Student: A phenylalanine in a target loop touches all three helices of this 64-residue minibinder. The target is the 5-oxoprolinase subunit PxpB from Alteromonadaceae.

Target sequence: MQAFGRIKRIVTASADAIILYFDGANLDDANNACHHMLAAIDSKKGSDSWAWLRECVPSYDSLLIIFDMALIDSHGVYRAISNLSAEDMSLQSFSLQAKENESSAMIEIPVWYGAPNASDLSVVSKKTSLSIEEIIELHTSTTYKVYAVGFSPGFAYMGDIPEALKCARLGTPRKRVPKGAVAIADRQTAVYPSESPGGWNLLGLTAFDMLIHKNEQSEARLKAGDVVRFVSVTEQEYRAGLQVER

Starting binder: DAELDQLLIEADAISPDPTEDELIALGQRIRGHFARKYGPGNKVANRRAYWFVHMLFIDHAWKQ

This is the structural model for those sequences.
């Protein structure tokens, strides 16, 4: 019964956008509540009373809602959401639960931890009071879920990082994080699919390509719901992986 | 894309305790960049911008 309507906070992101934050026992539980709400909203799309809806973007424990401010304001959006019946959300919960019982791909990403051009291991060690060996053990022994793939093509946002491994971003972001850098920030871990600026703490490098290249198109190798584990490899194994086509 | 790179740097370097107005202003600049570069009606580009803005707000909410 309490599985639905678990909105704990609403934030205004702009004149035409709000964000709903969901409560949960853990990140996965909050994410499930977010997706239950999304499914209920999707069932209303196309109706005249919901013509104000532009976009919904789920990520982690929250849902971004973009609306037509000529038709509705944020109070009106919240009222429309509050009028969704508990029975509507309960029926959507059964449908989503059935889909969640389908098997997800288990993906192993090989990482050369401590790669010289992509290592903040000593910084992370100092921030967390963990040895480098303990950092690698915690990072490799945890199973991660992909919660979003967006913004930058192939950038898969994964969590939840073990509490002992959480640490803040760098004070000054790097201008150039190398492609394949494996990184952590707060509750998140990810692999940089291409060279870009970034302020996450780097743990190592992977030869695993986060993009699939077909003809002139690229698409993400990972998708939301994928289950990921990192595996420590040697420099030699990393270099061999650069030669393997996938 | 030098402008996108600068926006990424600013997002990662934003104050640990930003005001709501600071987050909204940066979000507007992000959405403006994508609209100027790809056109305001480009759904794929708009969704990339929405995602960027969403993650900006999530990061700061988790620190509260």
């Amino acid at each position: 019964m309490q599985a639905f309507g678990r909105i704990k906070r609403i934030v205004t992101a702009s004149a035409d956008a709000i964000i709903l934050y969901f409560d949960g026992a853990n990140l996965d539980d909050a994410n499930n509540a977010c997706h239950h709400m999304l499914a209920a909203i999707d069932s209303k799309k196309g109706s005249d009373s919901w013509a104000w809806l532009r976009e919904c973007v789920p990520s982690y424990d929250s849902l971004l809602i973009i609306f037509d401010m000529a038709l509705i304001d944020s109070h009106g959006v919240y009222r429309a959401i509050s009028n969704l019946s508990a029975e509507d959300m309960s029926l959507q919960s059964f449908s989503l639960q059935a889909k969640e019982n389908e098997s997800s791909a288990m993906i192993e990403i090989p990482v050369w931890y401590g790669a010289p051009n992509a290592s903040d291991l000593s910084v992370v060690s100092k921030k967390t009071s963990l040895s480098i060996e303990e950092i690698i053990e915690l990072h490799t022994s945890t199973t991660y879920k992909v919660y979003a793939v967006g913004f930058s093509p192939g950038f898969a946002y994964m969590g939840d990082i073990p509490e002992a491994l959480k640490c803040a971003r760098l004070g000054t972001p790097r201008k150039r994080v190398p492609k394949g850098a494996v990184a952590i920030a707060d509750r998140q871990t990810a692999v940089y699919p291409s060279e870009s600026p970034g302020g996450w703490n780097l743990l190592g490098l992977t030869a695993f390509d986060m993009l699939i290249h077909k003809n002139e198109q690229s698409e993400a190798r990972l998708k939301a719901g994928d289950v990921v584990r990192f595996v420590s490899v040697t420099e030699q194994e990393y270099r061999a992986g650069l030669q393997v086509e996938r | 894309d030098a402008e996108l790179d600068q926006l990424l740097i600013e997002a990662d370097a934003i104050s640990p305790d930003p005001t709501e107005d600071e987050l909204i202003a940066l979000g507007q600049r992000i959405r403006g960049h994508f609209a100027r570069k790809y056109g305001p009606g480009n759904k794929v580009a708009n969704r990339r911008a929405y995602w960027f803005v969403h993650m900006l707000f999530i990061d700061h909410a988790w620190k509260q």

What surrounds that phenylalanine?

Tutor: That is target F151. Binder helix 3 runs past it and across the target's strands, helix 2 reaches target S14 and D16, and helix 1 meets the loops bearing R169 and P197. Every structure and outcome here is computed by a model, with nothing measured in a lab.

Student: The first mutant is W51V. This helix 3 tryptophan rests against target V57, A148, G150, F151 and Y157. What happens?

Tutor: It is far less likely to bind, by the model, so the start remains the current lead. Valine keeps only G150 and Y157, the binder shifts, and its R31 loses target S14 and D16. In this sequence, the large ring may help hold the binder in position.

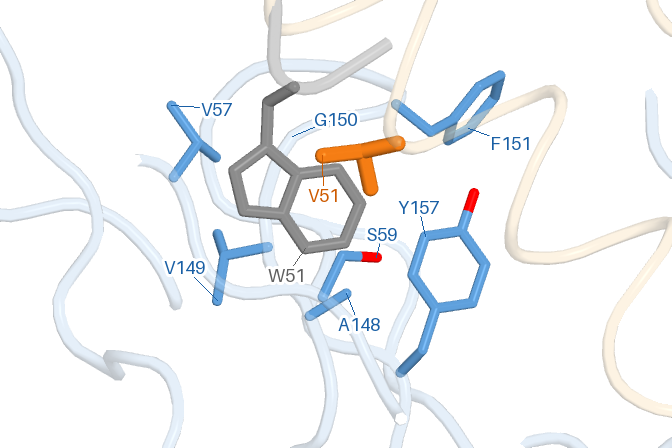
W51V near target G150, F151 and Y157, with the old side chain gray, the new one orange and target residues blue. The close-ups each come from a single predicted structure, whose polar contacts are dashed; some don't hold up in repeat predictions, and the text doesn't count them.

Student: What about Y50L+F57Q in helix 3? Y50 touches target E55, V57 and I66, while F57 covers V11, A13 and I19 and hydrogen-bonds to Y21 through its backbone.

Tutor: A large predicted loss, with no reliable placement of the binder. Polar glutamine may suit that nonpolar patch poorly, but this pair cannot separate the edits.

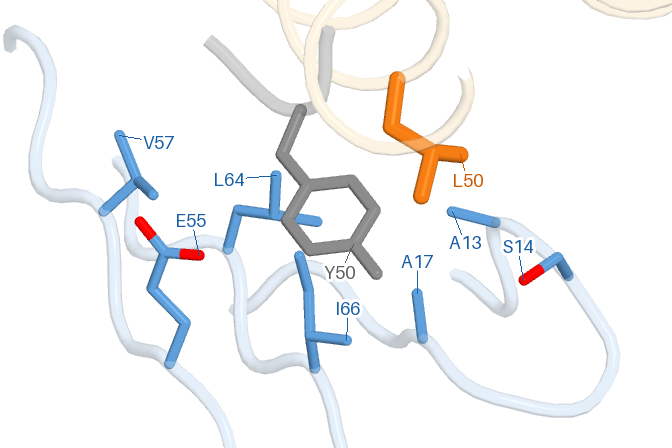
Y50L beside target E55, V57, L64 and I66.

Student: And R47G+F52K, on the same helix? R47 forms a salt bridge with target E55 and a hydrogen bond to the C56 backbone; F52 leans on target F151.

Tutor: Binding becomes much less likely, and the model cannot settle on an arrangement. Glycine could loosen the helix, or charged lysine could be a poor neighbour for F151.

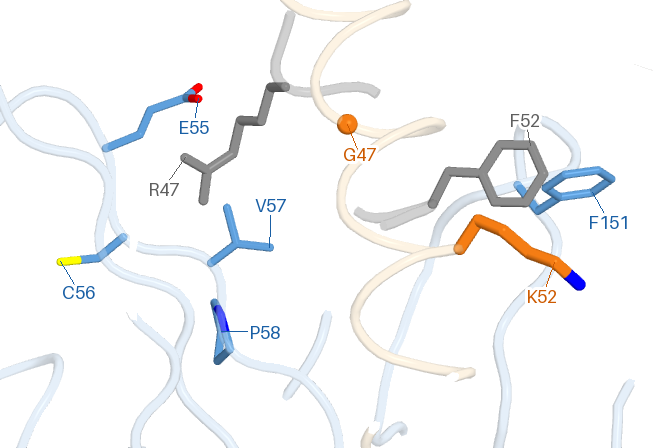
R47G+F52K with target E55, C56 and F151.

Student: E20N changes a helix 2 glutamate that has no lasting target contact. Does it matter?

Tutor: It gives a predicted gain and becomes the current lead. Asparagine hydrogen-bonds to the target T12 backbone, and binder I24 also reaches T12, though R48 loses its packing against F151. The neutral amide, able to donate hydrogen bonds as well as accept them, probably suits this strand better.

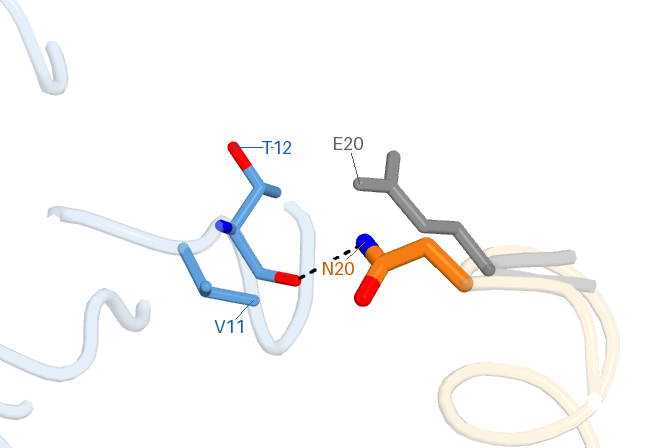
E20N beside target V11 and T12.

Student: With N20 in place, what does W51V do? The tryptophan now touches target V57, P58, S59, A148, G150 and F151.

Tutor: This mutant is more likely to bind, by the model, making E20N+W51V the current lead. Valine touches just G150, and binder R48 regains its packing against F151. Only E20N distinguishes this from the earlier W51V, so perhaps N20 steadies the binder enough to make the ring dispensable. The contacts do not fully explain the gain.

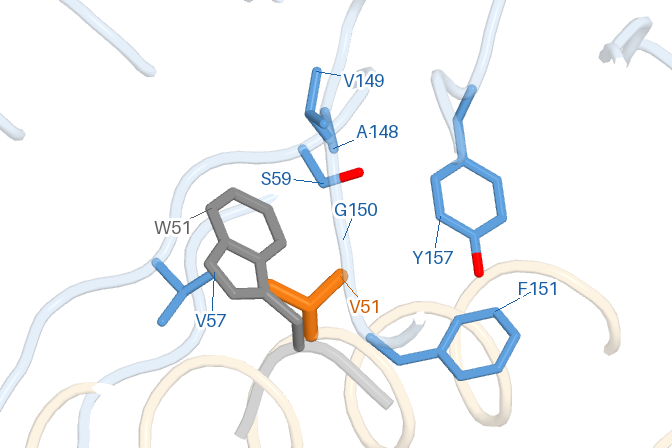
W51V among target V57, A148, G150 and F151.

Student: Next is F52M+H54V. F52 contacts target F151. H54, mid-helix 3, nestles among target I19, P58, S59, S62, L63 and L64, hydrogen-bonding to S62 and the V57 backbone.

Tutor: The predicted loss is large, and no dependable complex emerges. Valine cannot make histidine's side-chain hydrogen bonds, a plausible cause, although F52M may contribute.

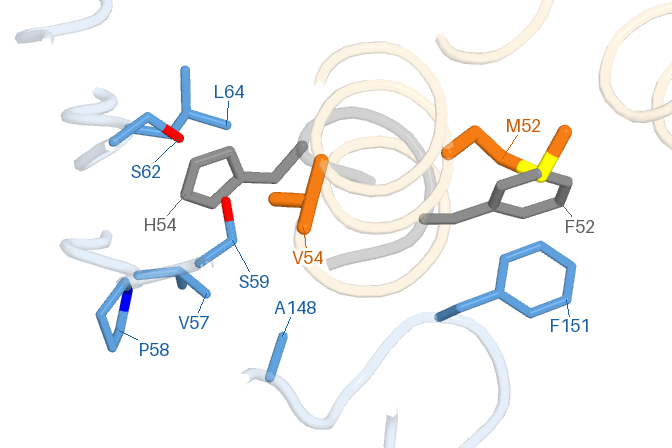
F52M+H54V with target V57, S62, L64 and F151.

Student: How does N20E+D59I fare? N20 bonds to the target T12 backbone, and D59 in helix 3 pairs with target R169 and hydrogen-bonds to Q188.

Tutor: The model finds it far less likely to bind and leaves its position uncertain. Both edits replace polar partners of the target, so both may share the cost.

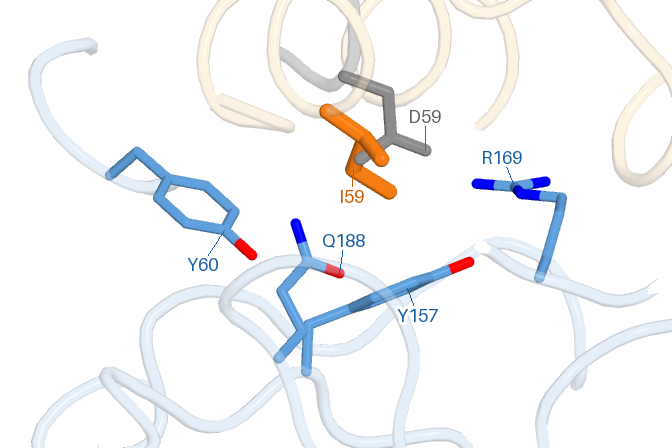
D59I near target Y60, Y157, R169 and Q188.

Student: What if only that partner of R169 and Q188 changes, as in D59P?

Tutor: Again a large predicted loss, without a trustworthy structure. Proline removes the charge and tends to disrupt helices, and either effect could be responsible.

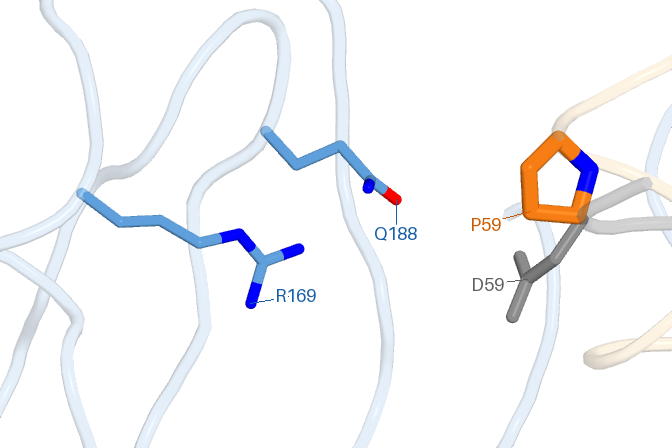
D59P beside target R169 and Q188.

Student: M55 in helix 3 lies against target Y60 and Y157. What about M55F?

Tutor: By the model, it is much less likely to bind. The ring adds contacts with target A148 and G150, but binder R47 loses its bond to C56, and Y50 leaves V57. A rigid ring may displace neighbours that flexible methionine accommodates.

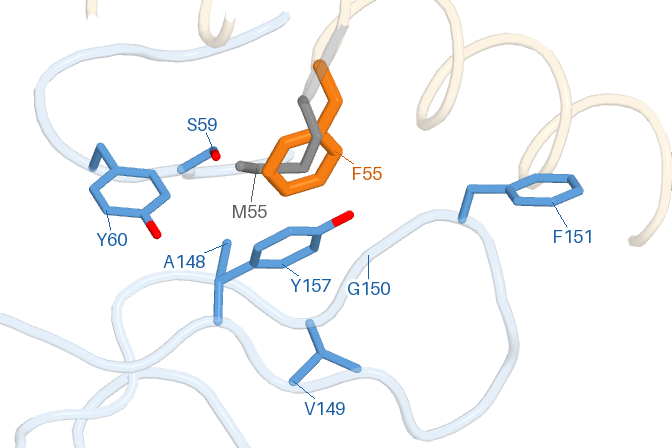
M55F among target Y60, A148, G150 and Y157.

Student: And R47M? The arginine pairs with target E55, bonds to the C56 backbone and touches V57.

Tutor: The prediction is essentially unchanged, and the current lead keeps arginine. Methionine gives up the polar bonds but lies against E55 and V57, suggesting that a long side chain's packing can suffice here.

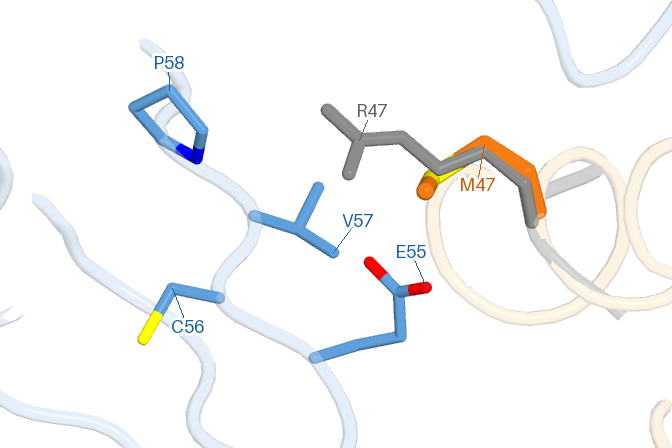
R47M beside target E55, C56 and V57.

Student: In I9D+Y50Q, the helix 1 isoleucine touches target P197, and the tyrosine touches E55, V57 and I66. What follows?

Tutor: A steep predicted loss. Aspartate merely grazes target P173, and glutamine retains only I66. Both edits make packing residues more polar, which probably weakens the fit, though their shares are unknown.

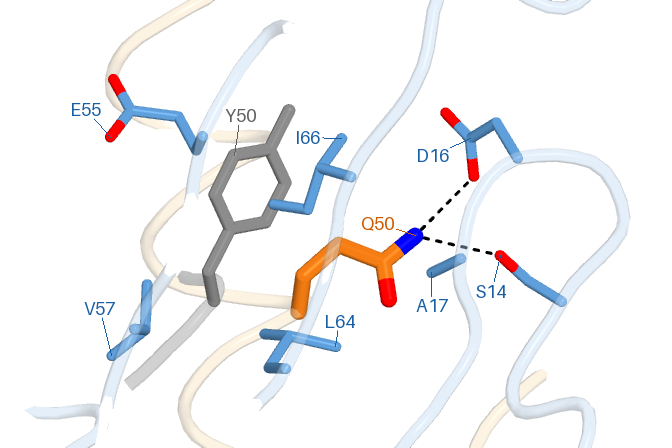
Y50Q near target E55, V57, L64 and I66.

Student: What about D5L+L8Y in helix 1? Both original residues touch target P197, and L8 also meets F151.

Tutor: That mutant is far less likely to bind, by the model. Those contacts persist and L5 adds target K175, but binder I9 leaves P197 and D12 loses packing against R169 and G198. The extra bulk may nudge helix 1 out of register.

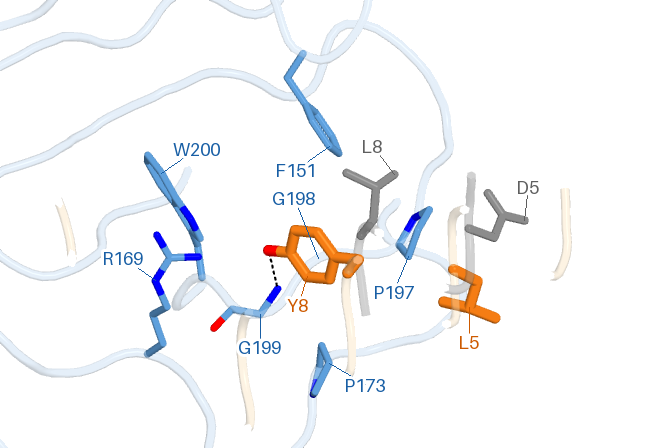
D5L+L8Y with target F151, R169, P197 and G198.

Student: A61, near the end of helix 3, sits against target Y21. What does A61E do?

Tutor: It brings a large predicted loss despite a new salt bridge to target R9. The Y21 contact disappears, as does binder R31's bond to S14. An ion pair may not repay the loss of a small residue's close fit.

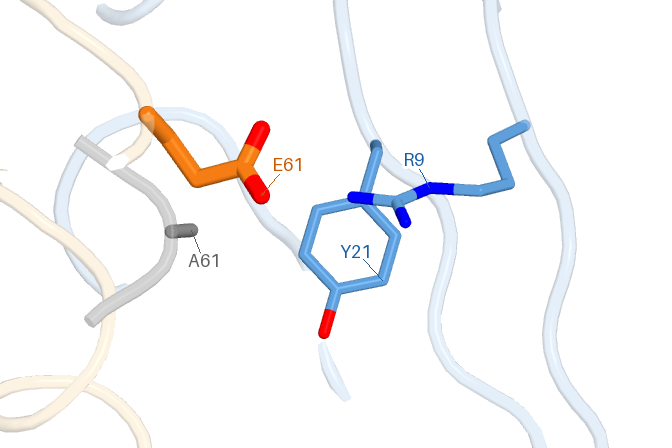
A61E beside target R9 and Y21.

Student: And R31S+F57I? R31 in helix 2 bonds to target S14 and pairs with D16, though it lies near the like-charged target R54. F57 covers V11, A13 and I19.

Tutor: Binding is much less likely, by the model, and the geometry is unresolved. Serine may be too short to reach D16, and branched isoleucine may cover the patch less well than a ring. Neither edit is isolated.

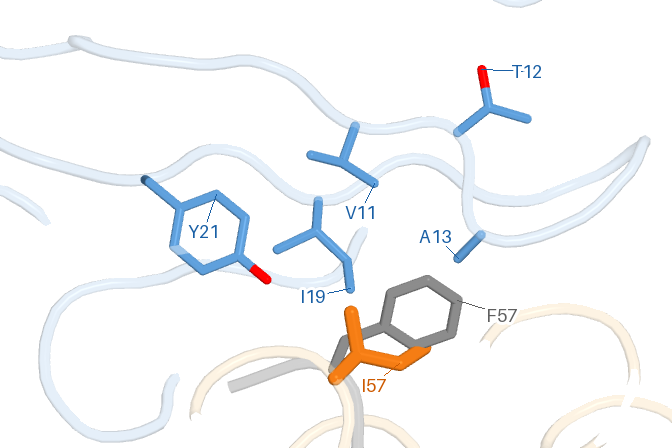
F57I, laid onto the earlier design's pose, with target V11, A13, I19 and Y21.

Student: K63, at the tip of helix 3, forms a salt bridge with target D186. How about K63L?

Tutor: There is no clear predicted change, so lysine stays. Leucine only brushes D186, which suggests that this bridge adds little.

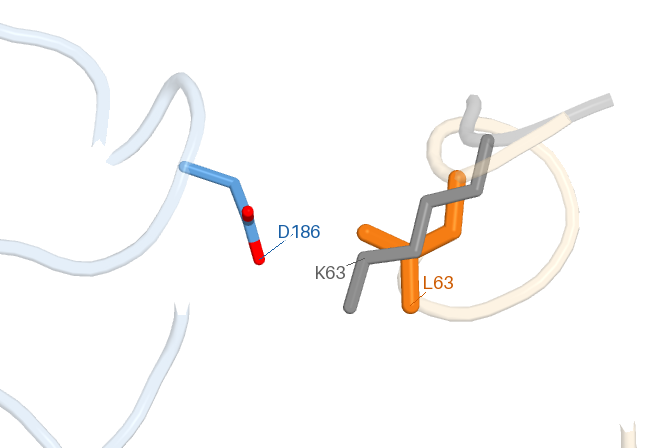
K63L beside target D186.

Student: D59K changes the aspartate facing target R169 and Q188 to lysine. What is the result?

Tutor: A large predicted loss, with no credible bound arrangement. Lysine would probably repel R169. Every mutant lacking D59 fares badly, pointing to a need for its negative charge.

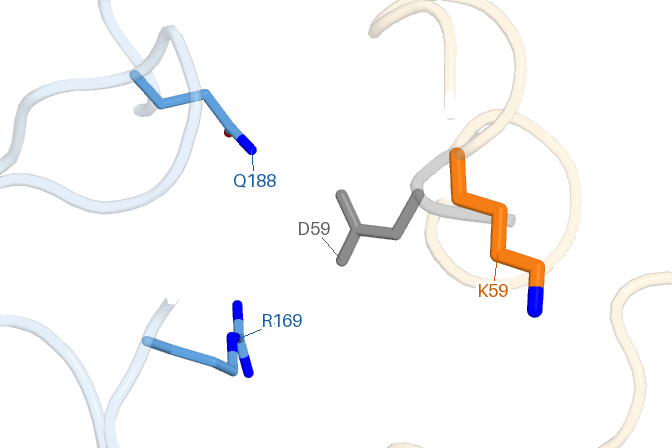
D59K beside target R169 and Q188.

Student: What about R31H, replacing only the partner of target S14 and D16?

Tutor: The model makes it far less likely to bind. Histidine finds no stable contact, the binder shifts, and N20 and R47 lose their bonds to the target backbone. Arginine's reach and charge seem to anchor helix 2.

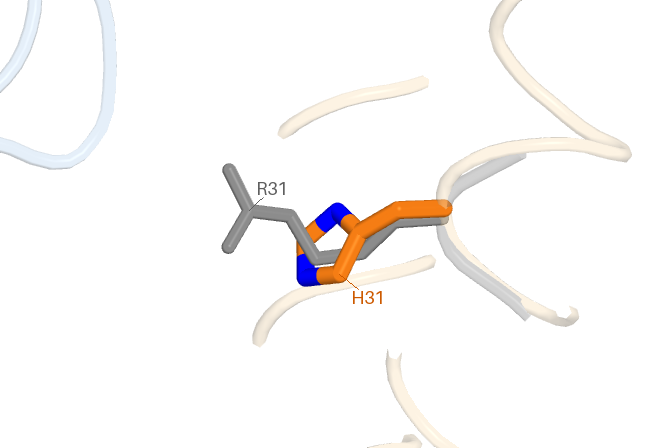
R31H, with the old binder laid onto the new pose and no target residue close enough to draw.

Student: And P18A+Y50L? P18 sits in a binder loop without persistent target contact, while Y50 touches target E55, V57 and I66.

Tutor: This is a predicted gain, and both edits join the current lead. Leucine keeps those neighbours and adds target L64, though binder W62 loses its hydrogen bond to D61 and D12 its packing against R169. Leucine may fit this largely nonpolar patch better, or alanine may help the loop. The result also casts suspicion on F57Q in Y50L+F57Q, although the backgrounds differ.

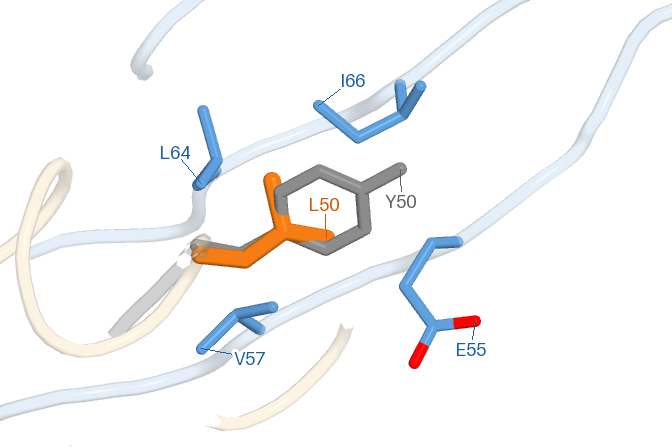
Y50L among target E55, V57, L64 and I66.

Student: Which design is best overall?

Tutor: P18A+E20N+W51V+Y50L, which is far more likely to bind than the start, by the model, and has a confidently predicted interface.

Final binder: DAELDQLLIEADAISPDATNDELIALGQRIRGHFARKYGPGNKVANRRALVFVHMLFIDHAWKQ

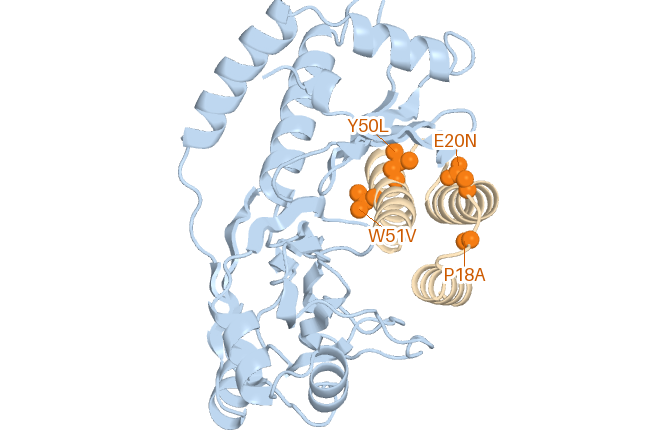
The whole final complex, with the target pale blue, the binder pale orange and side chains that differ from the start as orange spheres.

Student: So what does this target want from a binder?

Tutor: The predictions favor a closely fitted helix 3 supported by polar anchors. Single edits make the best case for binder D59 facing target R169 and Q188, R31 reaching S14 and D16, and N20 meeting the T12 backbone. They also favor flexible methionine at 55 and small alanine at 61. Valine beats tryptophan at 51 only in the design carrying N20.

Paired edits suggest, less firmly, keeping binder H54 in its hydrogen-bonding pocket, F57 and L50 on the nonpolar strands, F52 against target F151, and L8 and I9 against P197. Binder D12 and W62 also sit in the interface but are never varied. Position 47 tolerates methionine, and 63 tolerates leucine.

The predictions disfavor proline or positive charge at 59, shorter residues at 31, a rigid ring at 55 and, probably, polar side chains on the nonpolar patches. They also weigh against gaining a local contact at the expense of the fit elsewhere.